Biochemist: The target is a DUF5519 family protein from Xanthomonadales, possibly just one domain: MHALRDTLSRRLRELGVEERAWPGRDDGFASLHFRGKEFAHFHHWSEIDIRLGKDVIKRERLVRAAPSKVHPDRASGSPWFEIALNSTADVDEALRLVKLVVASMERKA

The starting antibody Fv, with heavy (HC) and light (LC) chains each numbered sequentially, is: VH: EVQLVESGGGLVQPGGSLRLSCAASGFTFSSYVMSWVRQAPGKGPEWVANINKDGSTTHYVDSVKGRFTISRDNAKNSLYLQMNSLRAEDTAVYYCARLAPDYYPPAYWGQGTLVTVSS VL: DIQMTQSPSSLSASVGDRVTVTCRASEFKGIMVNWYQQKPGKAPKVLIYATDFEESGVPSRFSGSGSGTDFTLTISSLQPEDFATYYCQQAIKYPHTFGQGTKLEIK

This is the structural model for those sequences.
């Protein structure tokens, strides 16, 4: 049972985000697509990784709480930003950031 | 620097056994799903087996099920492939590979060890 | 099993050319494709994963695209070091499967 994950997945679908499960994974990994293009994925049941871009990470003043456990080799200037889903506030923040990416993808027609 | 070094290949008769080893360094071994991929001479790669981070879950290509066993020793940073009941069609270079966490591509490959199964 | 069919099996091109290699999956169900470069005597090297994500350190002239069952690897301006064999691969479903390869040769 993964209530925060299920809530986020539902709200993402309302934005037109397609979630694709991976049958060979049992850890909750799923890719997230908008108009056929992957822009994020769930690392597992309690974490989303979003390709925000360096400029968005800087502009939004996002701070990484800890080094990535999933990507221990990830560079400090990476365009990817991880959010652990521990509360409804985390779900709201993930959704806010996804909306920024989706809006950017729409402008790039 | 990520390094994967395979060993244990050689010439063996059909029905024989070999144990391949892969020594890993330059990364936290226990944090990665690992794989064996083989490539027969003149052919493309063929996935053989995967093992998850703690060794509790394995997957095999059908042609090796019941004959090959993938295992890992996280304390020794080592991956293994026990190959029993070898057949001529198992002749290949065997690569140890570290899978990227997303989508499980074999992102880092060793240089391989040759297994030749011949009378 | 998902079979991956590459075309062409070989291709001759000159430095500076734009080159396209294709890969077709035998099934449609959200397939995404990884691309590898292999030079003689060397292990394959990942170039592109998840259809269009470049691996770190891969030159920007390499790009991937595709959807449904049809996928492409494009080299926008061929360099001397790009002559190699290219493989596509899916890791969505077990067994993970590779294409048979496309050999890119100097003209």
């Amino acid at each position: 049972m993964h209530a925060l994950r299920d809530t986020l997945s539902r709200r993402l679908r309302e934005l037109g985000v397609e979630e694709r499960a991976w049958p060979g994974r049992d850890d909750g990994f799923a890719s997230l697509h908008f108009r056929g293009k992957e822009f994020a994925h769930f690392h597992h049941w309690s974490e989303i990784d979003i390709r925000l871009g360096k400029d968005v990470i800087k502009r939004e003043r996002l701070v990484r709480a800890a080094p990535s456990k999933v990507h221990p080799d990830r560079a400090s200037g990476s365009p990817w930003f991880e959010i652990a889903l521990n509360s409804t506030a985390d779900v709201d923040e993930a959704l806010r950031l996804v909306k920024l990416v989706v809006a950017s993808m729409e402008r790039k027609a | 620097e990520v390094q994967l070094v395979e060993s244990g290949g050689g010439l063996v008769q059909p029905g024989g056994s070999l144990r391949l080893s892969c020594a890993a360094s330059g990364f936290t071994f226990s944090s990665y799903v690992m794989s064996w991929v083989r490539q027969a001479p003149g052919k493309g790669p063929e996935w053989v087996a995967n093992i998850n981070k703690d060794g509790s879950t394995t997957h095999y290509v059908d042609s090796v099920k019941g004959r090959f066993t993938i295992s890992r020793d996280n304390a020794k940073n080592s991956l293994y492939l026990q190959m029993n009941s070898l057949r001529a069609e198992d002749t290949a270079v065997y690569y140890c590979a570290r899978l990227a966490p997303d989508y499980y591509p074999p992102a880092y490959w060793g240089q391989g060890t040759l297994v030749t199964v011949s009378s | 099993d998902i079979q991956m069919t590459q075309s062409p099996s070989s291709l001759s091109a000159s430095v500076g050319d734009r080159v396209t290699v294709t890969c077709r999956a035998s099934e449609f169900k959200g397939i995404m494709v990884n691309w590898y470069q292999q030079k003689p005597g060397k292990a394959p090297k990942v170039l592109i994963y998840a259809t269009d994500f470049e691996e770190s350190g891969v030159p920007s002239r390499f790009s991937g695209s595709g959807s449904g069952t049809d996928f492409t690897l494009t080299i926008s301006s061929l360099q001397p070091e790009d002559f190699a064999t290219y493989y596509c691969q899916q890791a969505i479903k077990y067994p993970h499967t590779f294409g048979q390869g496309t050999k890119l040769e100097i003209k």

Structural biologist: All structures and binding outcomes here are computer predictions, not measurements.

Biochemist: HC Ala100 has no stable contact, and LC Ala91 grazes target Trp22. Would HC A100D/LC A91V tighten or loosen the grip?

Structural biologist: Tighten it, in the prediction. Val91 packs against Trp22, while Asp100 only brushes target His71. Better hydrophobic packing may explain it, though neither substitution is isolated. This becomes the current lead, the base and comparison for each mutant until replaced.

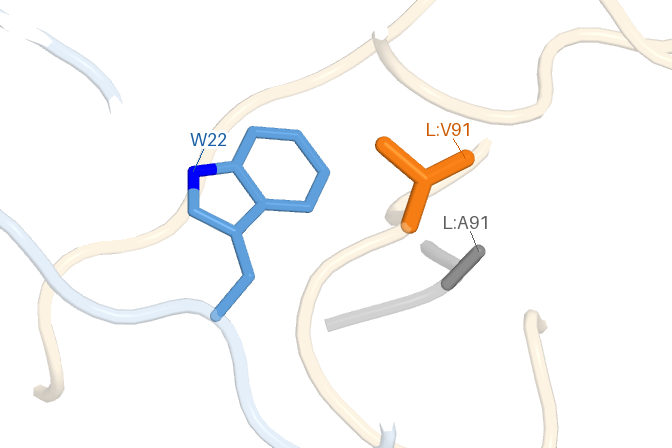
LC A91V beside target Trp22, with old side chains gray, new ones orange and target residues blue. The close-ups each come from a single predicted structure, whose polar contacts are dashed; only those that persist from model to model count as bonds in the text.

Biochemist: HC Tyr32 meets target Pro72 and hydrogen-bonds to Asp73; LC Phe53 rests on target Glu38 and Trp80. So if I introduce HC Y32H/LC F53V, does binding go down?

Structural biologist: Yes, predicted binding drops sharply. His32 loses the hydrogen bond and Val53 loses Trp80, suggesting that the smaller side chains fall short.

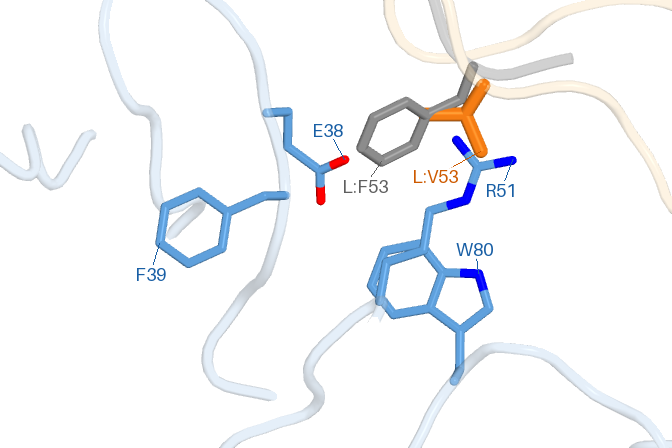
LC F53V with target Glu38, Arg51 and Trp80.

Biochemist: Those two aromatics change again, with HC Arg98, which grazes target Asp73, and LC Val91, on target Trp22. Does HC Y32R/R98H with LC F53Y/V91E impair binding?

Structural biologist: Yes, severely in the model, which cannot place the antibody reliably. Charged glutamate may suit the tryptophan poorly, but four substitutions obscure the cause.

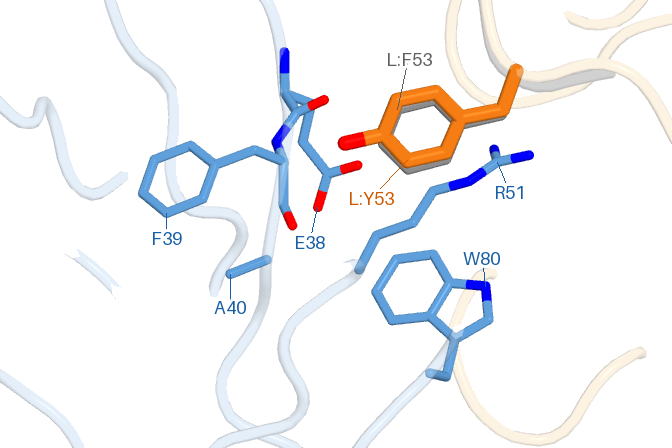
LC F53Y, overlaid on the earlier pose, near target Glu38, Arg51 and Trp80.

Biochemist: LC Tyr49 and Asp52 lightly touch target Trp80 and Lys37, respectively. Is binding preserved, improved or reduced following LC Y49H/D52G?

Structural biologist: Reduced, by prediction. Neither replacement holds a contact, so even light touches may count.

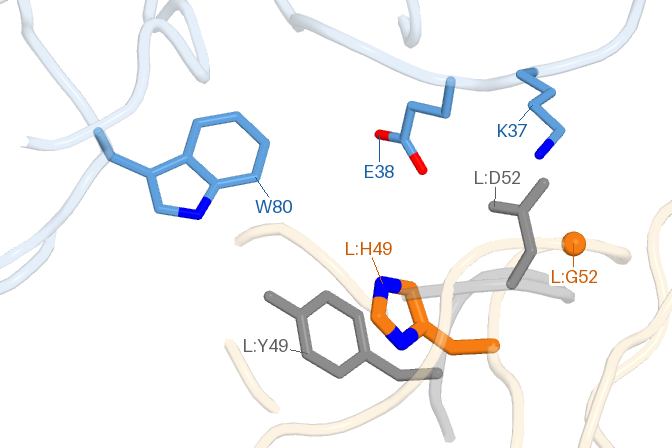
LC Y49H/D52G with target Lys37, Glu38 and Trp80.

Biochemist: HC Ser31 lies against target Pro72, and HC Asp100 brushes target His71. True or false: HC S31T/D100Y binds less tightly than the current lead.

Structural biologist: True, as modelled. Both contacts disappear, as does HC Tyr32's hydrogen bond to target Asp73. The added bulk may disturb the fit along that target loop.

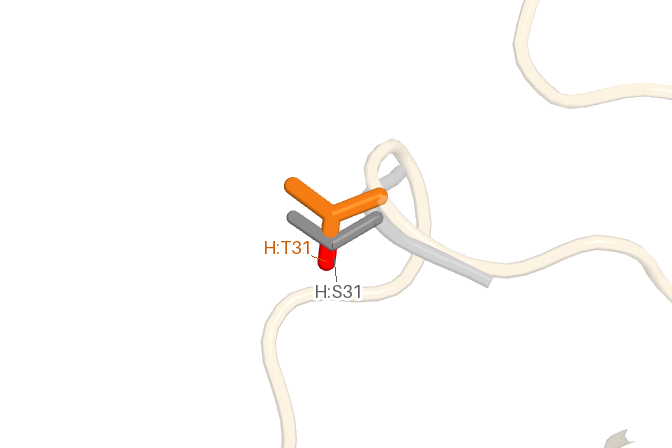
HC S31T, with the old binder overlaid on the new pose and no target residue close enough to draw.

Biochemist: HC Ser31 and Tyr32 meet target Pro72, and LC Gly30 is free. HC Tyr103 contacts target Trp22, Phe29 and Ser31 and hydrogen-bonds to Glu38. Would HC S31A/Y32N/Y103I with LC G30A tighten or loosen the grip?

Structural biologist: Loosen it greatly, the model predicts, and no dependable arrangement emerges. Losing two tyrosines, each offering a ring and a hydroxyl, is a plausible cause.

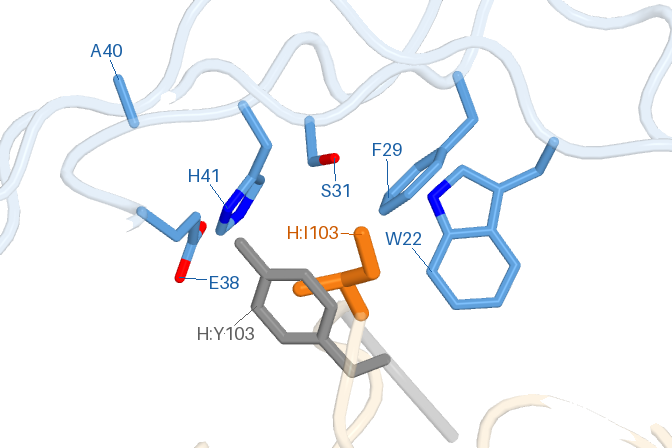
HC Y103I among target Trp22, Phe29 and Glu38.

Biochemist: HC Asp102 hydrogen-bonds to target His41, His43 and His71, HC Tyr103 to target Glu38, and HC Tyr104 to target Arg25. LC Glu54 has no partner. If I introduce HC D102F/Y103V/Y104F with LC E54L, does binding go down?

Structural biologist: Yes, predicted binding falls steeply, and the placement is uncertain. None of the new side chains can make those hydrogen bonds, which probably matters.

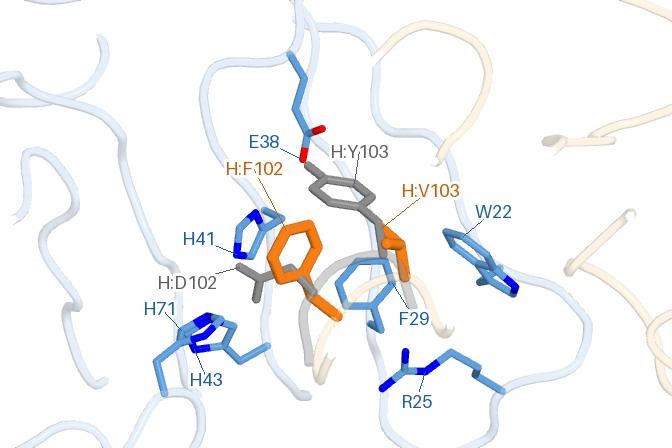
HC D102F/Y103V with target Glu38, His41, His43 and His71.

Biochemist: HC Tyr104 both packs and hydrogen-bonds with target Arg25; LC Tyr94 skims target Gly24. Does HC Y104F/LC Y94H impair binding?

Structural biologist: Yes, predicted binding is impaired. Phe104 keeps the packing without the hydrogen bond, HC Pro101's backbone bond to Arg25 also goes, and His94 loses touch. The missing hydroxyl is my suspect.

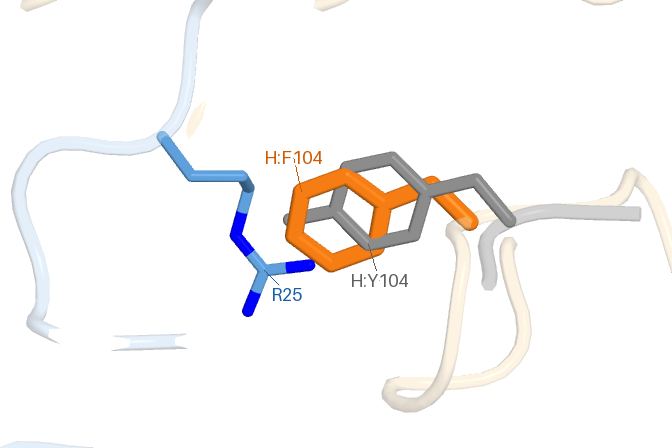
HC Y104F beside target Arg25.

Biochemist: HC Pro101 also packs against target Val70 and His71, while HC Tyr103 spans target Trp22, Phe29 and Glu38. Is binding preserved, improved or reduced following HC P101D/Y103N?

Structural biologist: Greatly reduced, the model says, with no trustworthy docking. Small polar residues probably cannot replace the two rings' packing.

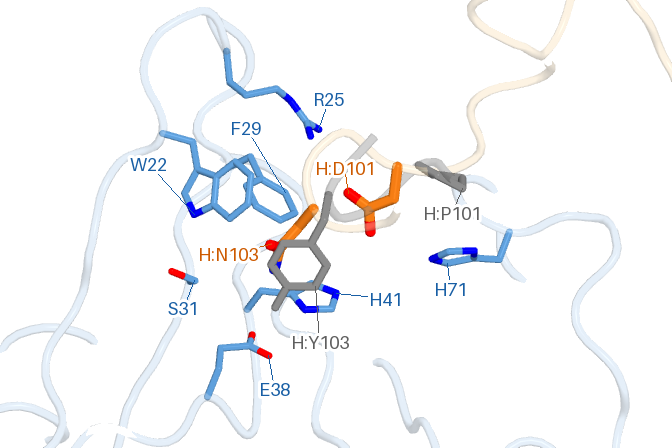
HC P101D/Y103N, overlaid on the earlier pose, near target Arg25, Phe29, Glu38 and His71.

Biochemist: HC Tyr103, bonded to target Glu38, now changes alongside LC Asp52, which grazes target Lys37. True or false: HC Y103T/LC D52M binds less tightly than the current lead.

Structural biologist: True, far less tightly by prediction, and its position is unresolved. Threonine keeps a hydroxyl but presumably lacks the reach, while methionine removes a charge complementary to Lys37.

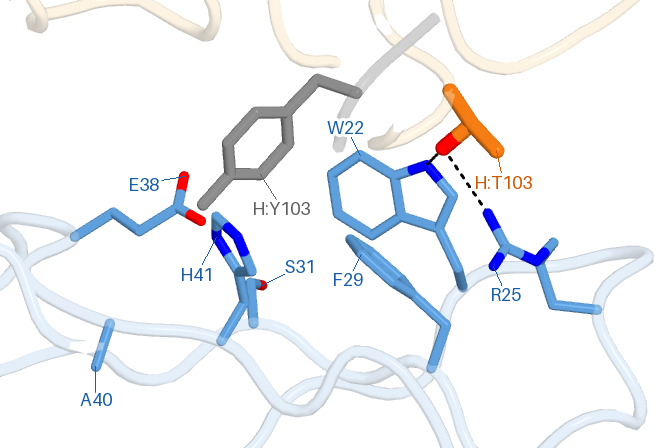
HC Y103T with target Trp22, Phe29 and Glu38.

Biochemist: HC Asp102 bonds to the three target histidines, though near the like-charged target Asp49. LC Tyr49 brushes target Trp80. Would HC D102Q/LC Y49F tighten or loosen the grip?

Structural biologist: Loosen it markedly in the model, leaving the complex ill-defined. The histidines may need a short carboxylate despite that nearby charge, although Tyr49's lost hydroxyl could contribute.

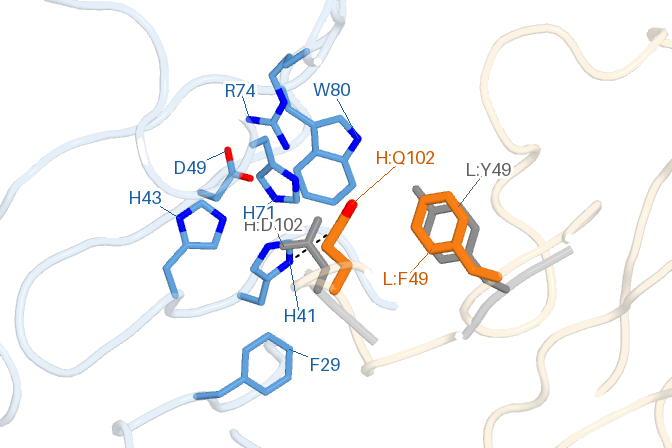
HC D102Q/LC Y49F with target His41, His43, Asp49, His71 and Trp80.

Biochemist: LC Met32 lies on target Trp22 and His33, and LC Ile92 on target Trp22 and Pro23. If I introduce LC M32R/I92Y, does binding go down?

Structural biologist: No, predicted binding rises greatly, making this the current lead. Arg32 still packs on Trp22, and adds a hydrogen bond to target Ser31 and a salt bridge to target Glu38. Tyr92 keeps isoleucine's partners, and HC Asp102 gains a salt bridge to target Arg74. Arginine seems suited to an aromatic patch bordered by an acid.

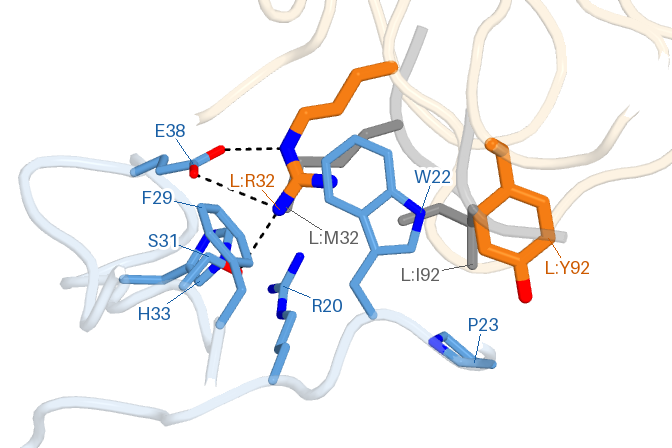
LC M32R/I92Y with target Trp22, Pro23, Ser31 and Glu38.

Biochemist: HC Ser31 touches target Pro72, and LC Tyr92 covers target Trp22 and Pro23. Does HC S31Y/LC Y92N impair binding?

Structural biologist: No, predicted binding is about the same, and the current lead stays. Tyr31 keeps Pro72, while Asn92 merely grazes Trp22. The ring at 92 looks dispensable, unless Tyr31 compensates.

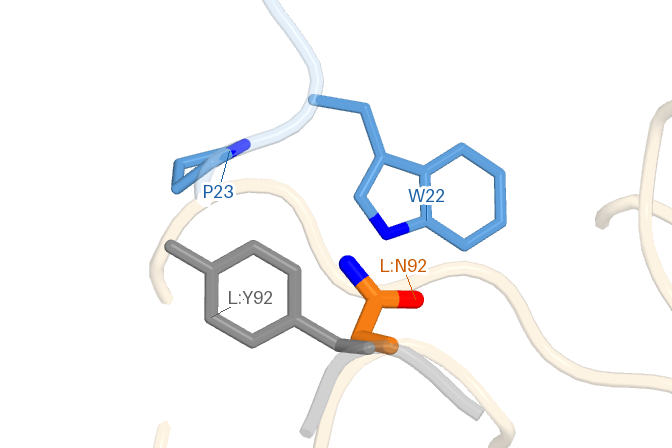
LC Y92N beside target Trp22 and Pro23.

Biochemist: HC Tyr103 now bonds to target Glu38 and His41, and HC Tyr104 to target Arg25. LC Phe53 meets target Glu38, Arg51 and Trp80; LC Tyr92, target Trp22 and Pro23. Is binding preserved, improved or reduced following HC Y103H/Y104F with LC F53P/Y92F?

Structural biologist: Strongly reduced in the prediction, and the antibody shifts. Phe92 keeps its contacts, but His103 loses His41, Phe104 its hydrogen bond, and Pro53 every partner. Those losses probably add up.

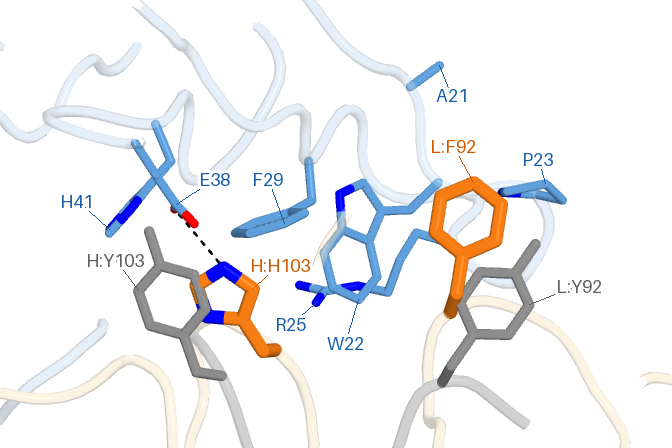
HC Y103H/LC Y92F with target Trp22, Pro23, Glu38 and His41.

Biochemist: HC Asp100 brushes target His71, and LC Tyr49 now hydrogen-bonds to target Trp80. True or false: HC D100L/LC Y49V binds less tightly than the current lead.

Structural biologist: True, modelled binding is much weaker. Both contacts vanish, the antibody moves, and HC Thr28 loses its hydrogen bonds to target Asp73. Framework residue Tyr49 may help set the orientation.

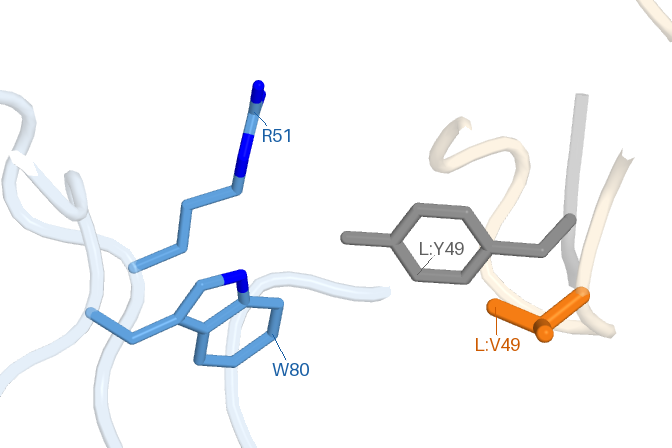
LC Y49V near target Arg51 and Trp80.

Biochemist: HC Pro105 and LC Lys29, Gly30 and Ile31 have no stable target contacts. Would HC P105N with LC K29V/G30D/I31T tighten or loosen the grip?

Structural biologist: Tighten it, by prediction, so this becomes the current lead. Asp30 forms a salt bridge with target Arg20, and Thr31 hydrogen-bonds to target Glu38. These new pairings may outweigh HC Asp102's lost bridge to target Arg74. Asn105 and Val29 remain out of contact.

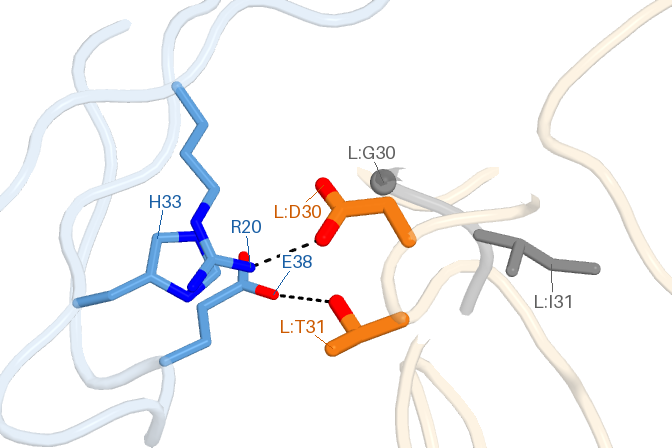
LC G30D/I31T near target Arg20 and Glu38, with the old binder overlaid on the new pose.

Biochemist: HC Pro101 rests on target Val70 and His71; HC Tyr103 touches target Trp22, Phe29, Glu38, His41 and Trp80. If I introduce HC P101V/Y103R, does binding go down?

Structural biologist: Yes, it drops in the model. Arg103 forms a salt bridge with Glu38 but loses Phe29, Val101 loses proline's packing, and LC Thr31 lets go of Glu38. The new charge pair apparently cannot cover those losses.

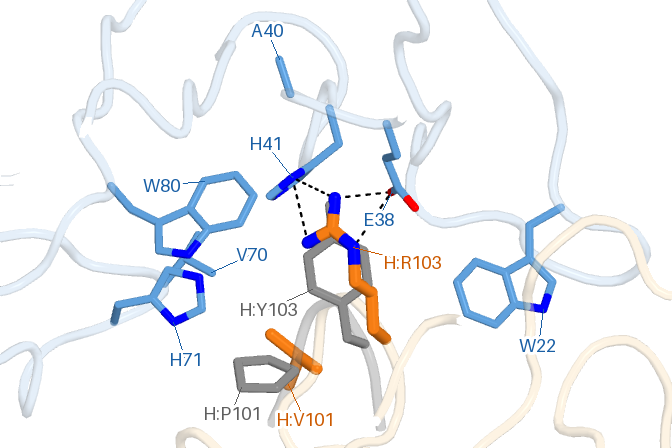
HC P101V/Y103R with target Glu38, His41, Val70 and His71.

Biochemist: LC Ala50 grazes target Glu38, which HC Tyr103 hydrogen-bonds along with target His41. Does HC Y103W/LC A50K impair binding?

Structural biologist: Yes, predicted binding is heavily impaired. Lys50 makes a salt bridge to Glu38, but Trp103 loses both hydrogen bonds and its packing on target Trp22 and Phe29. Extra bulk may crowd this site.

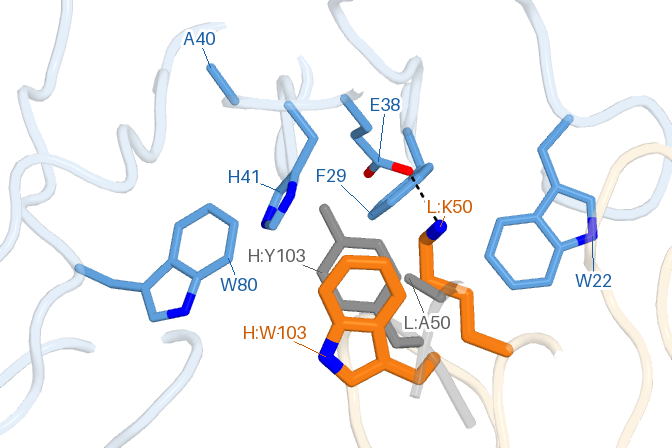
HC Y103W/LC A50K with target Trp22, Phe29, Glu38 and His41.

Biochemist: Which design comes out best?

Structural biologist: The one carrying HC A100D/P105N and LC K29V/G30D/I31T/M32R/A91V/I92Y, confidently modelled and predicted to bind far better than the start: VH: EVQLVESGGGLVQPGGSLRLSCAASGFTFSSYVMSWVRQAPGKGPEWVANINKDGSTTHYVDSVKGRFTISRDNAKNSLYLQMNSLRAEDTAVYYCARLDPDYYNPAYWGQGTLVTVSS VL: DIQMTQSPSSLSASVGDRVTVTCRASEFVDTRVNWYQQKPGKAPKVLIYATDFEESGVPSRFSGSGSGTDFTLTISSLQPEDFATYYCQQVYKYPHTFGQGTKLEIK

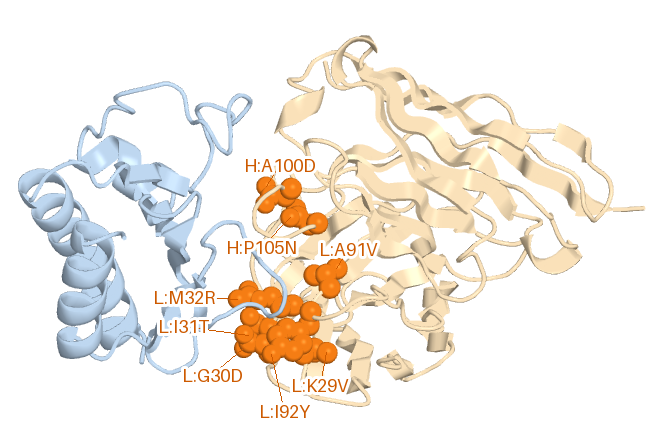
The final complex, target pale blue and binder pale orange, with side chains that differ from the start as orange spheres.

Biochemist: What does this target want from a binder?

Structural biologist: The predictions favor a core of HC Pro101 for packing, Asp102 for the target's histidines, and tyrosines at 103 and 104, whose rings and hydroxyls engage target Glu38, His41 and Arg25. Around it, HC Thr28 and Tyr32 bond to target Asp73, and aromatic LC Tyr49 and Phe53 meet target Trp80.

They also favor LC Val91 and Arg32 against target Trp22, LC Arg32 and Thr31 bonding to target Glu38, and acidic LC Asp30 and Asp52 opposite target Arg20 and Lys37. HC 31 and LC 92 look more tolerant.

They disfavor replacing the core, shrinking the aromatics that meet Asp73 and Trp80, or gaining a salt bridge at the cost of existing packing and hydrogen bonds. Since substitutions always come in groups, each residue's individual role remains an inference.